Designing a minibinder against a glycine cleavage system H protein

The binder covered an acidic stretch of the target's surface, where strands, loops and a little helix presented glutamates and aspartates beside a few nonpolar side chains. The target was the glycine cleavage system H protein from Planctomycetota, and the binder was a helical design of 85 residues. All structures and outcomes here came from computational prediction, and none was measured in a laboratory.

Target sequence: MNPEDLKYSKTHEWVQVKGKQARIGITAHAISELGDLTFLELSAEEGEVINQGDSFGEVESVKTTSELYSPISGKVIAVNEDLGDMLDELTDDPYETGWMIEVEIATPDEIEELLGNEAYEKHCQD

Starting binder: SEILREKIEDLENLIRRLANAIPKANAAITKDVRRAEDARGIDEEEYEKLIAKIERTTRQSGQRIATRILLIKQAIIDVIEEINN

Backbone model:
Amino acid sequence: MNPEDLKYSKTHEWVQVKGKQARIGITAHAISELGDLTFLELSAEEGEVINQGDSFGEVESVKTTSELYSPISGKVIAVNEDLGDMLDELTDDPYETGWMIEVEIATPDEIEELLGNEAYEKHCQD
Amino acid sequence: SEILREKIEDLENLIRRLANAIPKANAAITKDVRRAEDARGIDEEEYEKLIAKIERTTRQSGQRIATRILLIKQAIIDVIEEINN
Repeated sequence: MNPEDLKYSKTHEWVQVKGKQARIGITAHAISELGDLTFLELSAEEGEVINQGDSFGEVESVKTTSELYSPISGKVIAVNEDLGDMLDELTDDPYETGWMIEVEIATPDEIEELLGNEAYEKHCQD
Repeated sequence: SEILREKIEDLENLIRRLANAIPKANAAITKDVRRAEDARGIDEEEYEKLIAKIERTTRQSGQRIATRILLIKQAIIDVIEEINN
């Protein structure tokens, strides 16, 4: 997986567009800032319609707890439900094994609002 | 001392995170138990999905709570060590 092909939110969620569908997860930077992951819950359910900015879950480390926000609106078509039992794999491979939800894109224009890799890297430097 | 105050604040924050996690887990499990009761005998596929979800939520929430208790234990040890230094 090439991070340069992804779109990013300011809250550290990545989006991989595959036609009319997209996968969503958290970046390696988010994991680095969280530290040792201890808990993940994906509260989104298959068939659910979510809006841009809605919480789809929660991740926790020894340091803190953070909500997971969807960068885009869509209908949830898949949830990686066992990922909470695979936190080491999430840590090691956040862009492939670590995908969290898959959505059918409702509002393609929302993708254009997201950060490209260069802009996201600048955002992370602050 | 300022170091002691910071360690006590860390302990307080861990306790608050634990206190928040317990009712959240209870609410989620309760909701899904009610959904499973409604689906039983009517929509067996939905019932089986909800049973699996309840099992997963219970296991993951239990692990979350156990981990926070261990972190609180370590934070208490850190406070005691700071008092003794």

In the starting model, the binder's first helix placed R17, K24 and R35 against the target's E60, E58 and E45, respectively. Its second helix supplied further basic residues and nonpolar contacts. Each variant was built on the running best and compared with it. Swaps always refer to the binder, and because they came in groups, explanations of individual effects are inferences.

1. R35->N, K53->H and Q60->I were predicted to impair binding severely. R35 and K53 had reached from different helices to form salt bridges with the target's E45, while Q60 rested on the target's G84. The variant could not be placed with confidence. Losing positive charge around that glutamate was a plausible cause.

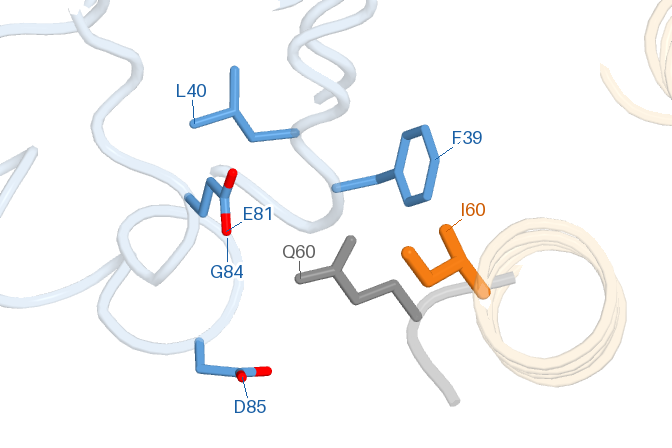
Q60->I near the target's F39, G84 and D85, with the old side chain gray, the new one orange and target residues blue. Here and below, any dashes link polar atoms that lie close in one sampled model; some don't hold up in repeat predictions, and the text doesn't count them.

2. L14->G, K24->R and R56->A gave a far poorer predicted binder, with no reliable pose. K24 had paired with the target's E58 and R56 with its E81. Arginine preserved the charge at 24, but alanine removed it at 56. L14 had no lasting target contact, although glycine there may have destabilized the first helix.

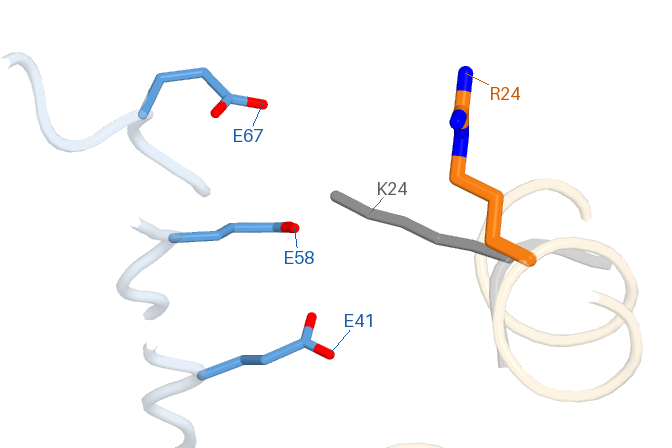
K24->R near the target's E41, E58 and E67, with the variant laid onto the earlier design's pose.

3. A52->V, Q60->L and D78->E were expected to help, and this variant became the running best. Of these second-helix positions, only 60 consistently touched the target. Leucine lay against the target's G84 as glutamine had, perhaps suiting the exposed backbone of a glycine better. Elsewhere, R17 gained a hydrogen bond to the target's T65, K24 gained a salt bridge to its E67, and R68 settled against its E60.

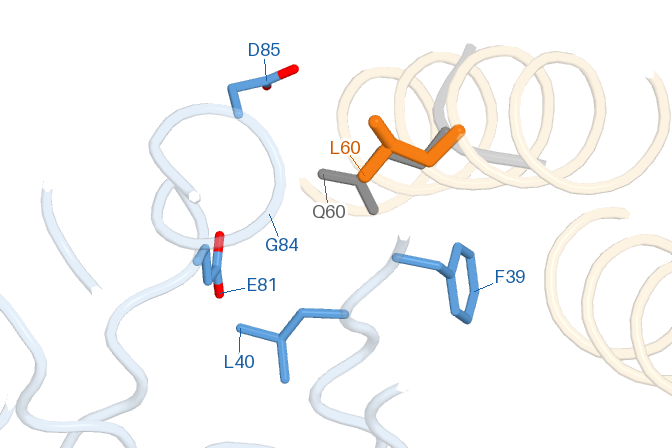
Q60->L beside the target's F39, L40, G84 and D85.

4. E45->K, E46->L and R68->L were predicted to improve binding greatly, and all were carried forward. The contacts did not explain the gain. Binder positions 45 and 46 made no persistent target contact before or after. R68 had bridged to the target's E60 and hydrogen-bonded to the backbone of its S61 and V62, whereas leucine merely grazed E60. Possibly, removing acidic residues made the binder a better electrostatic match, or relieved arginine crowding mattered, since R17 and R64 also engaged that glutamate.

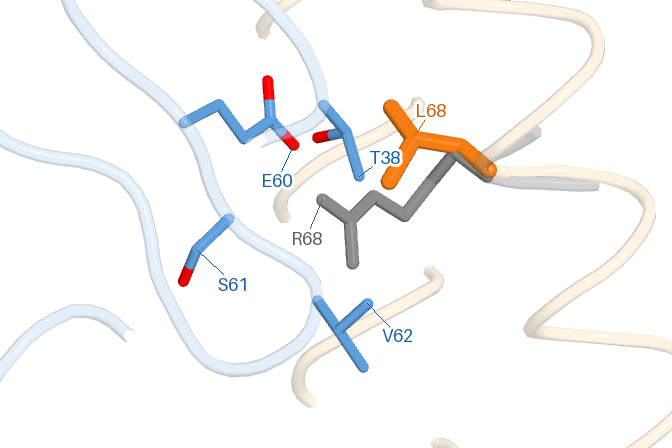
R68->L near the target's T38, E60, S61 and V62.

5. R17->M, R35->H and L71->F were expected to hurt badly. R17 had bridged to the target's E60 and hydrogen-bonded to its T65 and the backbone of S61, V62 and K63. Methionine kept the packing against the target's E60 and T64 but could not replace those polar bonds. H35 also lost the bridge to the target's E45. New contacts from F71 to the target's T38 and from N13 to its K63 backbone apparently did not compensate.

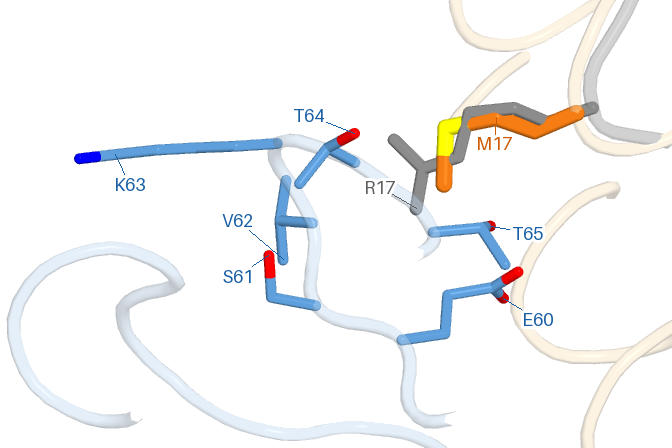
R17->M beside the target's E60, S61, V62, K63, T64 and T65.

6. With R56->M, R59->I and T67->H, the design was a much poorer predicted binder. In the running best, R56 paired with the target's D82 and R59 with its D85; nonpolar replacements could sustain neither bridge. H67 only brushed the target's T38, where threonine had packed, and L71 lost contact with the target's V62. The second helix thus appeared to loosen at separate points.

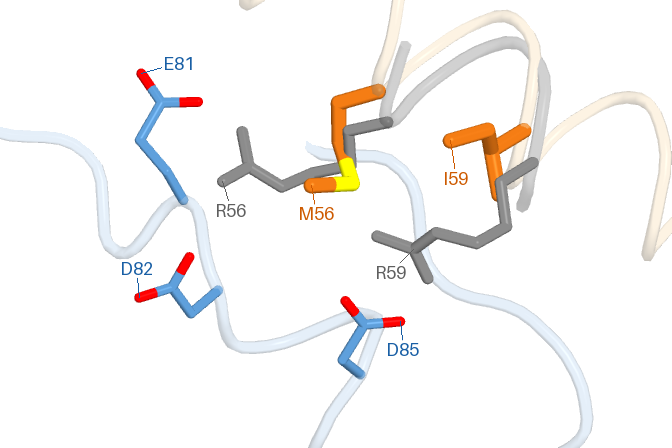
R56->M and R59->I facing the target's E81, D82 and D85.

7. T57->H, R64->I and L71->F were predicted to be very damaging, and no dependable pose emerged. R64 had combined packing on the target's F39 and E60 with salt bridges to its E58 and E60. Isoleucine offered neither the reach nor the charge, making it a likely culprit. T57 had no regular target contact, while L71 had rested on the target's V62.

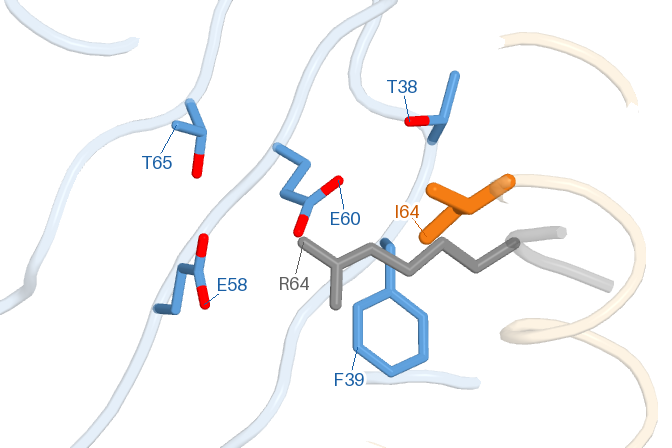
R64->I near the target's F39, E58 and E60.

8. V52->A, L60->E and E78->D were expected to hurt. Positions 52 and 78 regained their starting residues and still lacked stable target contacts. L60 had packed on the target's G84 and D85. Glutamate still reached G84 but brought negative charge close to D85, a repulsion that probably contributed. A new bridge from K24 to the target's E41 did not rescue the variant.

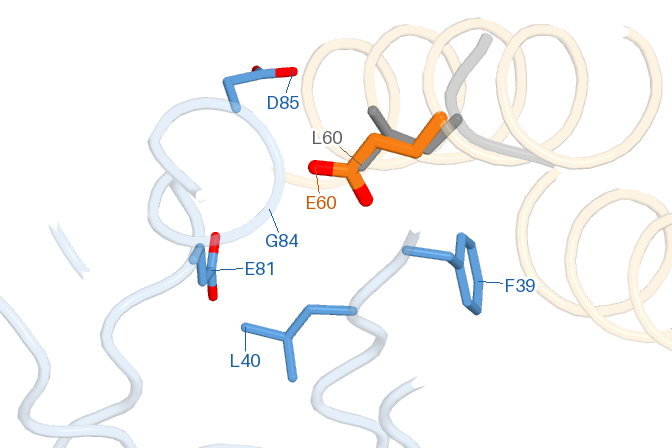
L60->E beside the target's F39, G84 and D85.

9. A28->S, R56->I and R64->K were predicted to impair binding greatly, leaving the pose uncertain. A28 had scarcely touched the target's E41. Isoleucine removed the charge facing the target's D82. Lysine kept the charge at 64 but lacked arginine's flat, hydrogen-bonding guanidinium group. The accompanying swaps left it unclear whether lysine alone would have sufficed.

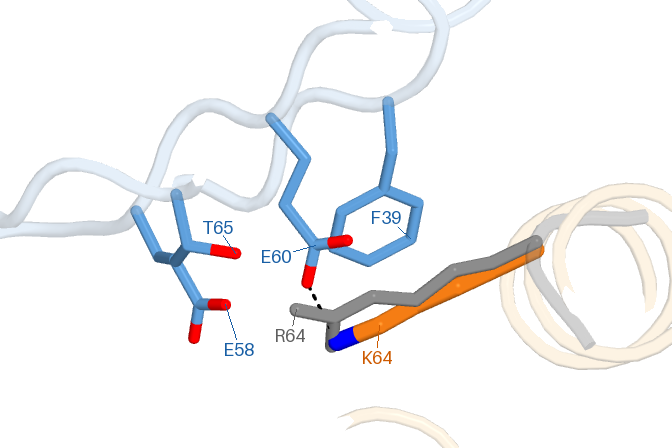
R64->K near the target's F39, E58, E60 and T65.

10. The combination of R17->I, R59->Q and L68->S was a far poorer predicted binder. No convincing complex was modelled. Isoleucine could not reproduce R17's polar bonds around the target's E60, and neutral glutamine could not form R59's salt bridge to the target's D85. L68 had made little contact to lose, although serine is less favorable in a helix.

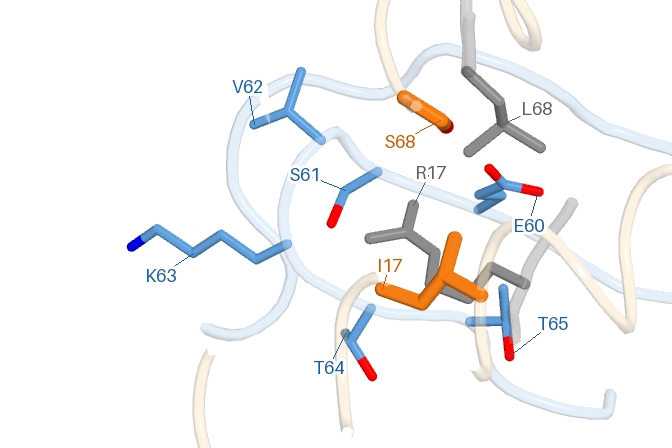
R17->I and L68->S near the target's segment from E60 to T65.

11. R35->Q, K49->M and R59->E were expected to hurt substantially. The old residues had bridged to the target's E45, E46 and D85, respectively. Q35 now barely reached its partner, and the other replacements had no lasting contact. K24 gained packing on the target's E58, but this seemingly counted for little against the lost charge pairing.

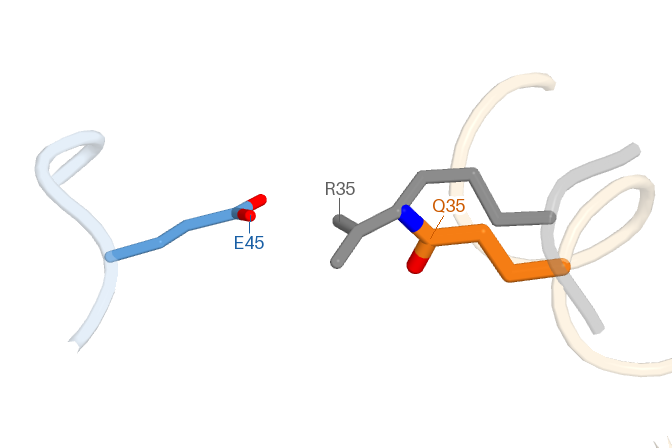
R35->Q opposite the target's E45.

12. R17->M, R56->E and L71->M were predicted to be highly damaging. The binder's placement became unreliable. Methionine again lacked R17's polar groups, and glutamate reversed the charge that had faced the target's D82. Either seemed a likelier cause than exchanging nonpolar residues at 71, beside the target's V62.

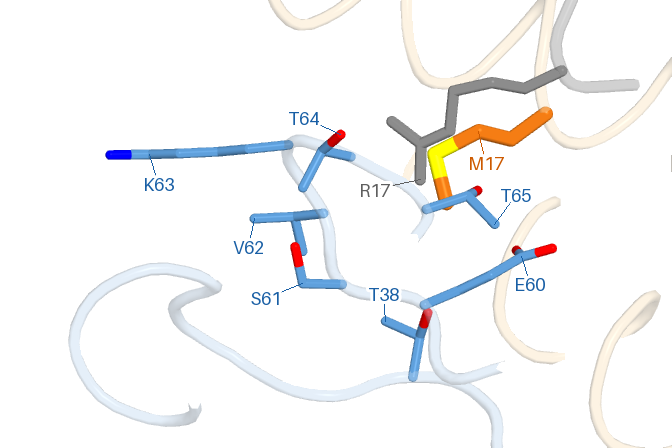
R17->M near the target's E60, S61, V62, K63, T64 and T65.

13. R56->S, R59->N and L68->H were predicted to impair binding sharply. The shorter, neutral residues at 56 and 59 lost touch with the target's D82 and D85. H68 packed on and hydrogen-bonded to the target's E60, but L60 no longer packed on the target's G84, nor R64 on its E60. As in variant 6, removing these arginines coincided with lost packing elsewhere.

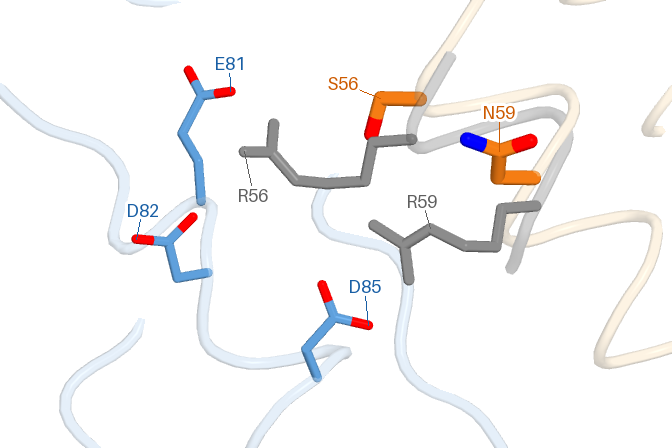
R56->S and R59->N opposite the target's E81, D82 and D85.

14. A28->Y, R64->Y and T67->Q made a much poorer predicted binder, for which no trustworthy pose was found. Tyrosine at 64 might have packed on the target's F39 but could not form salt bridges with its E58 and E60. Larger side chains at 28 and 67, near the target's E41 and T38, may also have caused crowding.

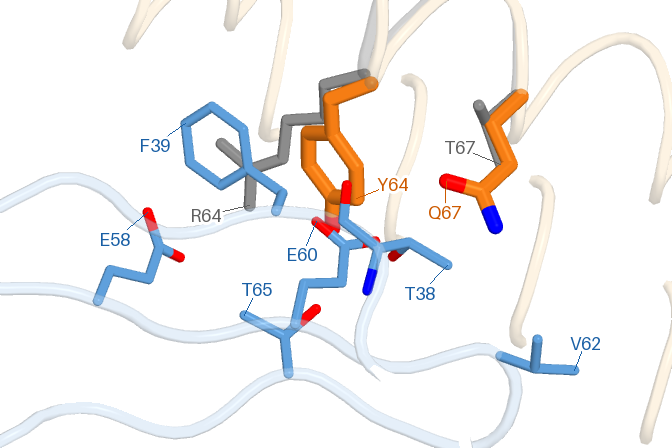
R64->Y and T67->Q near the target's T38, F39, E58 and E60, with the variant laid onto the earlier design's pose.

15. R17->E, K49->L and L68->I were expected to hurt severely. With no confident placement, only the old contacts offered clues. Glutamate at 17 would have faced the target's E60 with like charge, and leucine could not keep K49's bridge to the target's E46. The swap at 68, where contact had been marginal, was chemically milder.

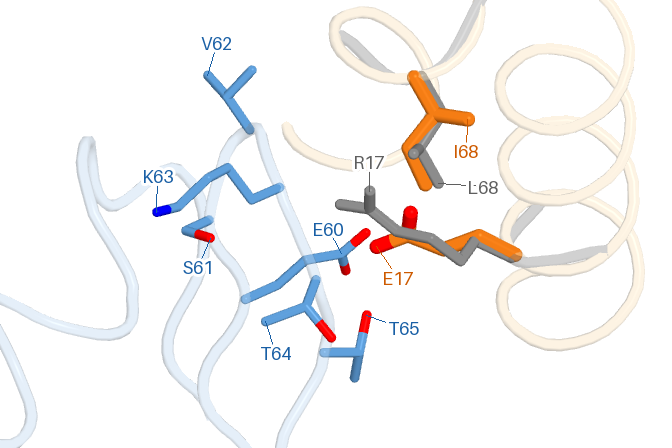
R17->E and L68->I near the target's E60 to T65, with the variant laid onto the earlier design's pose.

16. K24->D, K53->A and T57->Y were predicted to impair binding. K24 had bridged to the target's E58 and E67, whereas aspartate put like charge near E58. A53 lost the bridge to the target's E45. Tyrosine at 57 made new contacts with the target's F39 and E41, which may have offset part of the electrostatic cost.

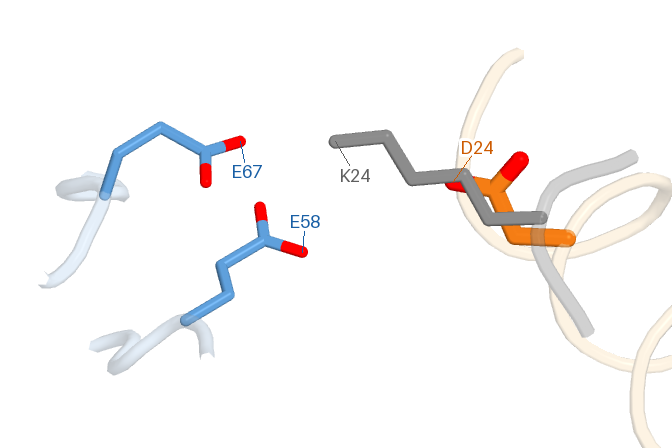
K24->D facing the target's E58 and E67.

17. K53->E, R59->E and L68->F were predicted to be strongly damaging. The charge reversals removed bridges to the target's E45 and D85, and E53 sat unfavorably near the target's E81. F68 packed on the target's E60 while R17 stopped doing so, suggesting competition for space. R17 gained a hydrogen bond to the target's T64 backbone, but L60 lost its packing on the target's G84.

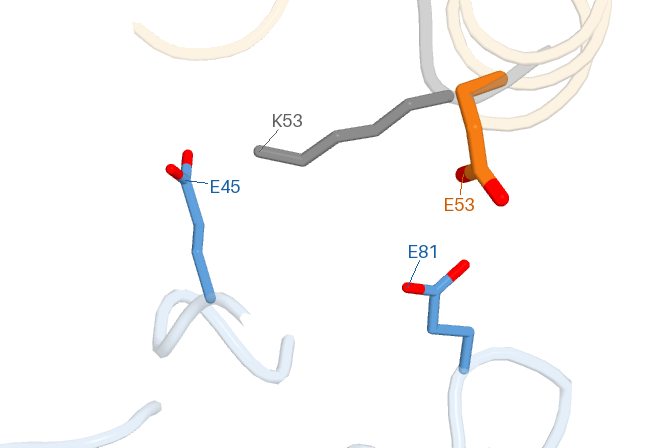
K53->E near the target's E45 and E81.

Variant 4 was the best overall, a far better predicted binder than the start, with a confidently modelled interface. It carried E45->K, E46->L, A52->V, Q60->L, R68->L and D78->E.

Final binder: SEILREKIEDLENLIRRLANAIPKANAAITKDVRRAEDARGIDEKLYEKLIVKIERTTRLSGQRIATLILLIKQAIIEVIEEINN

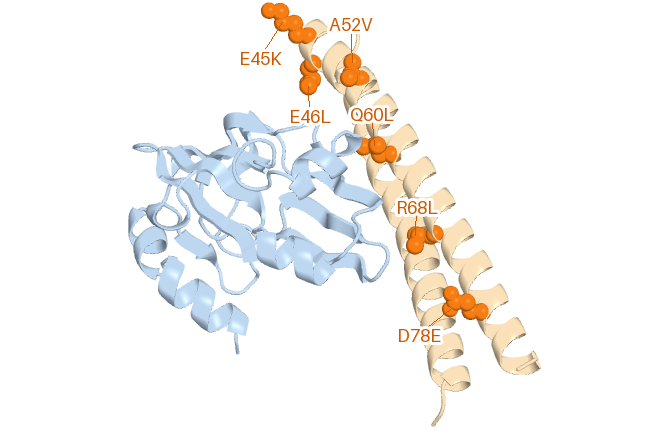
The final complex, with the target pale blue, the binder pale orange and side chains that differ from the start shown as orange spheres.

Overall, the predictions favored long, positively charged side chains facing this target's carboxylates. Binder R17 served the target's E60 and adjoining backbone, and R64 its F39, E58 and E60. Around them, K24 paired with the target's E58 and E67, R35 and K53 with its E45, K49 with its E46, R56 with its D82, and R59 with its D85.

Uncharged residues completed the favored interface: L60 on the target's G84 and D85, T67 on its T38, and L71 on its V62. Position 68 did not need arginine, as the best design had leucine there. The predictions argued against neutralizing or reversing the basic positions above, placing an acid at binder position 60, or relying on extra packing to replace salt bridges. Since no swap was tested alone, this advice was firmer as a pattern than for any single residue.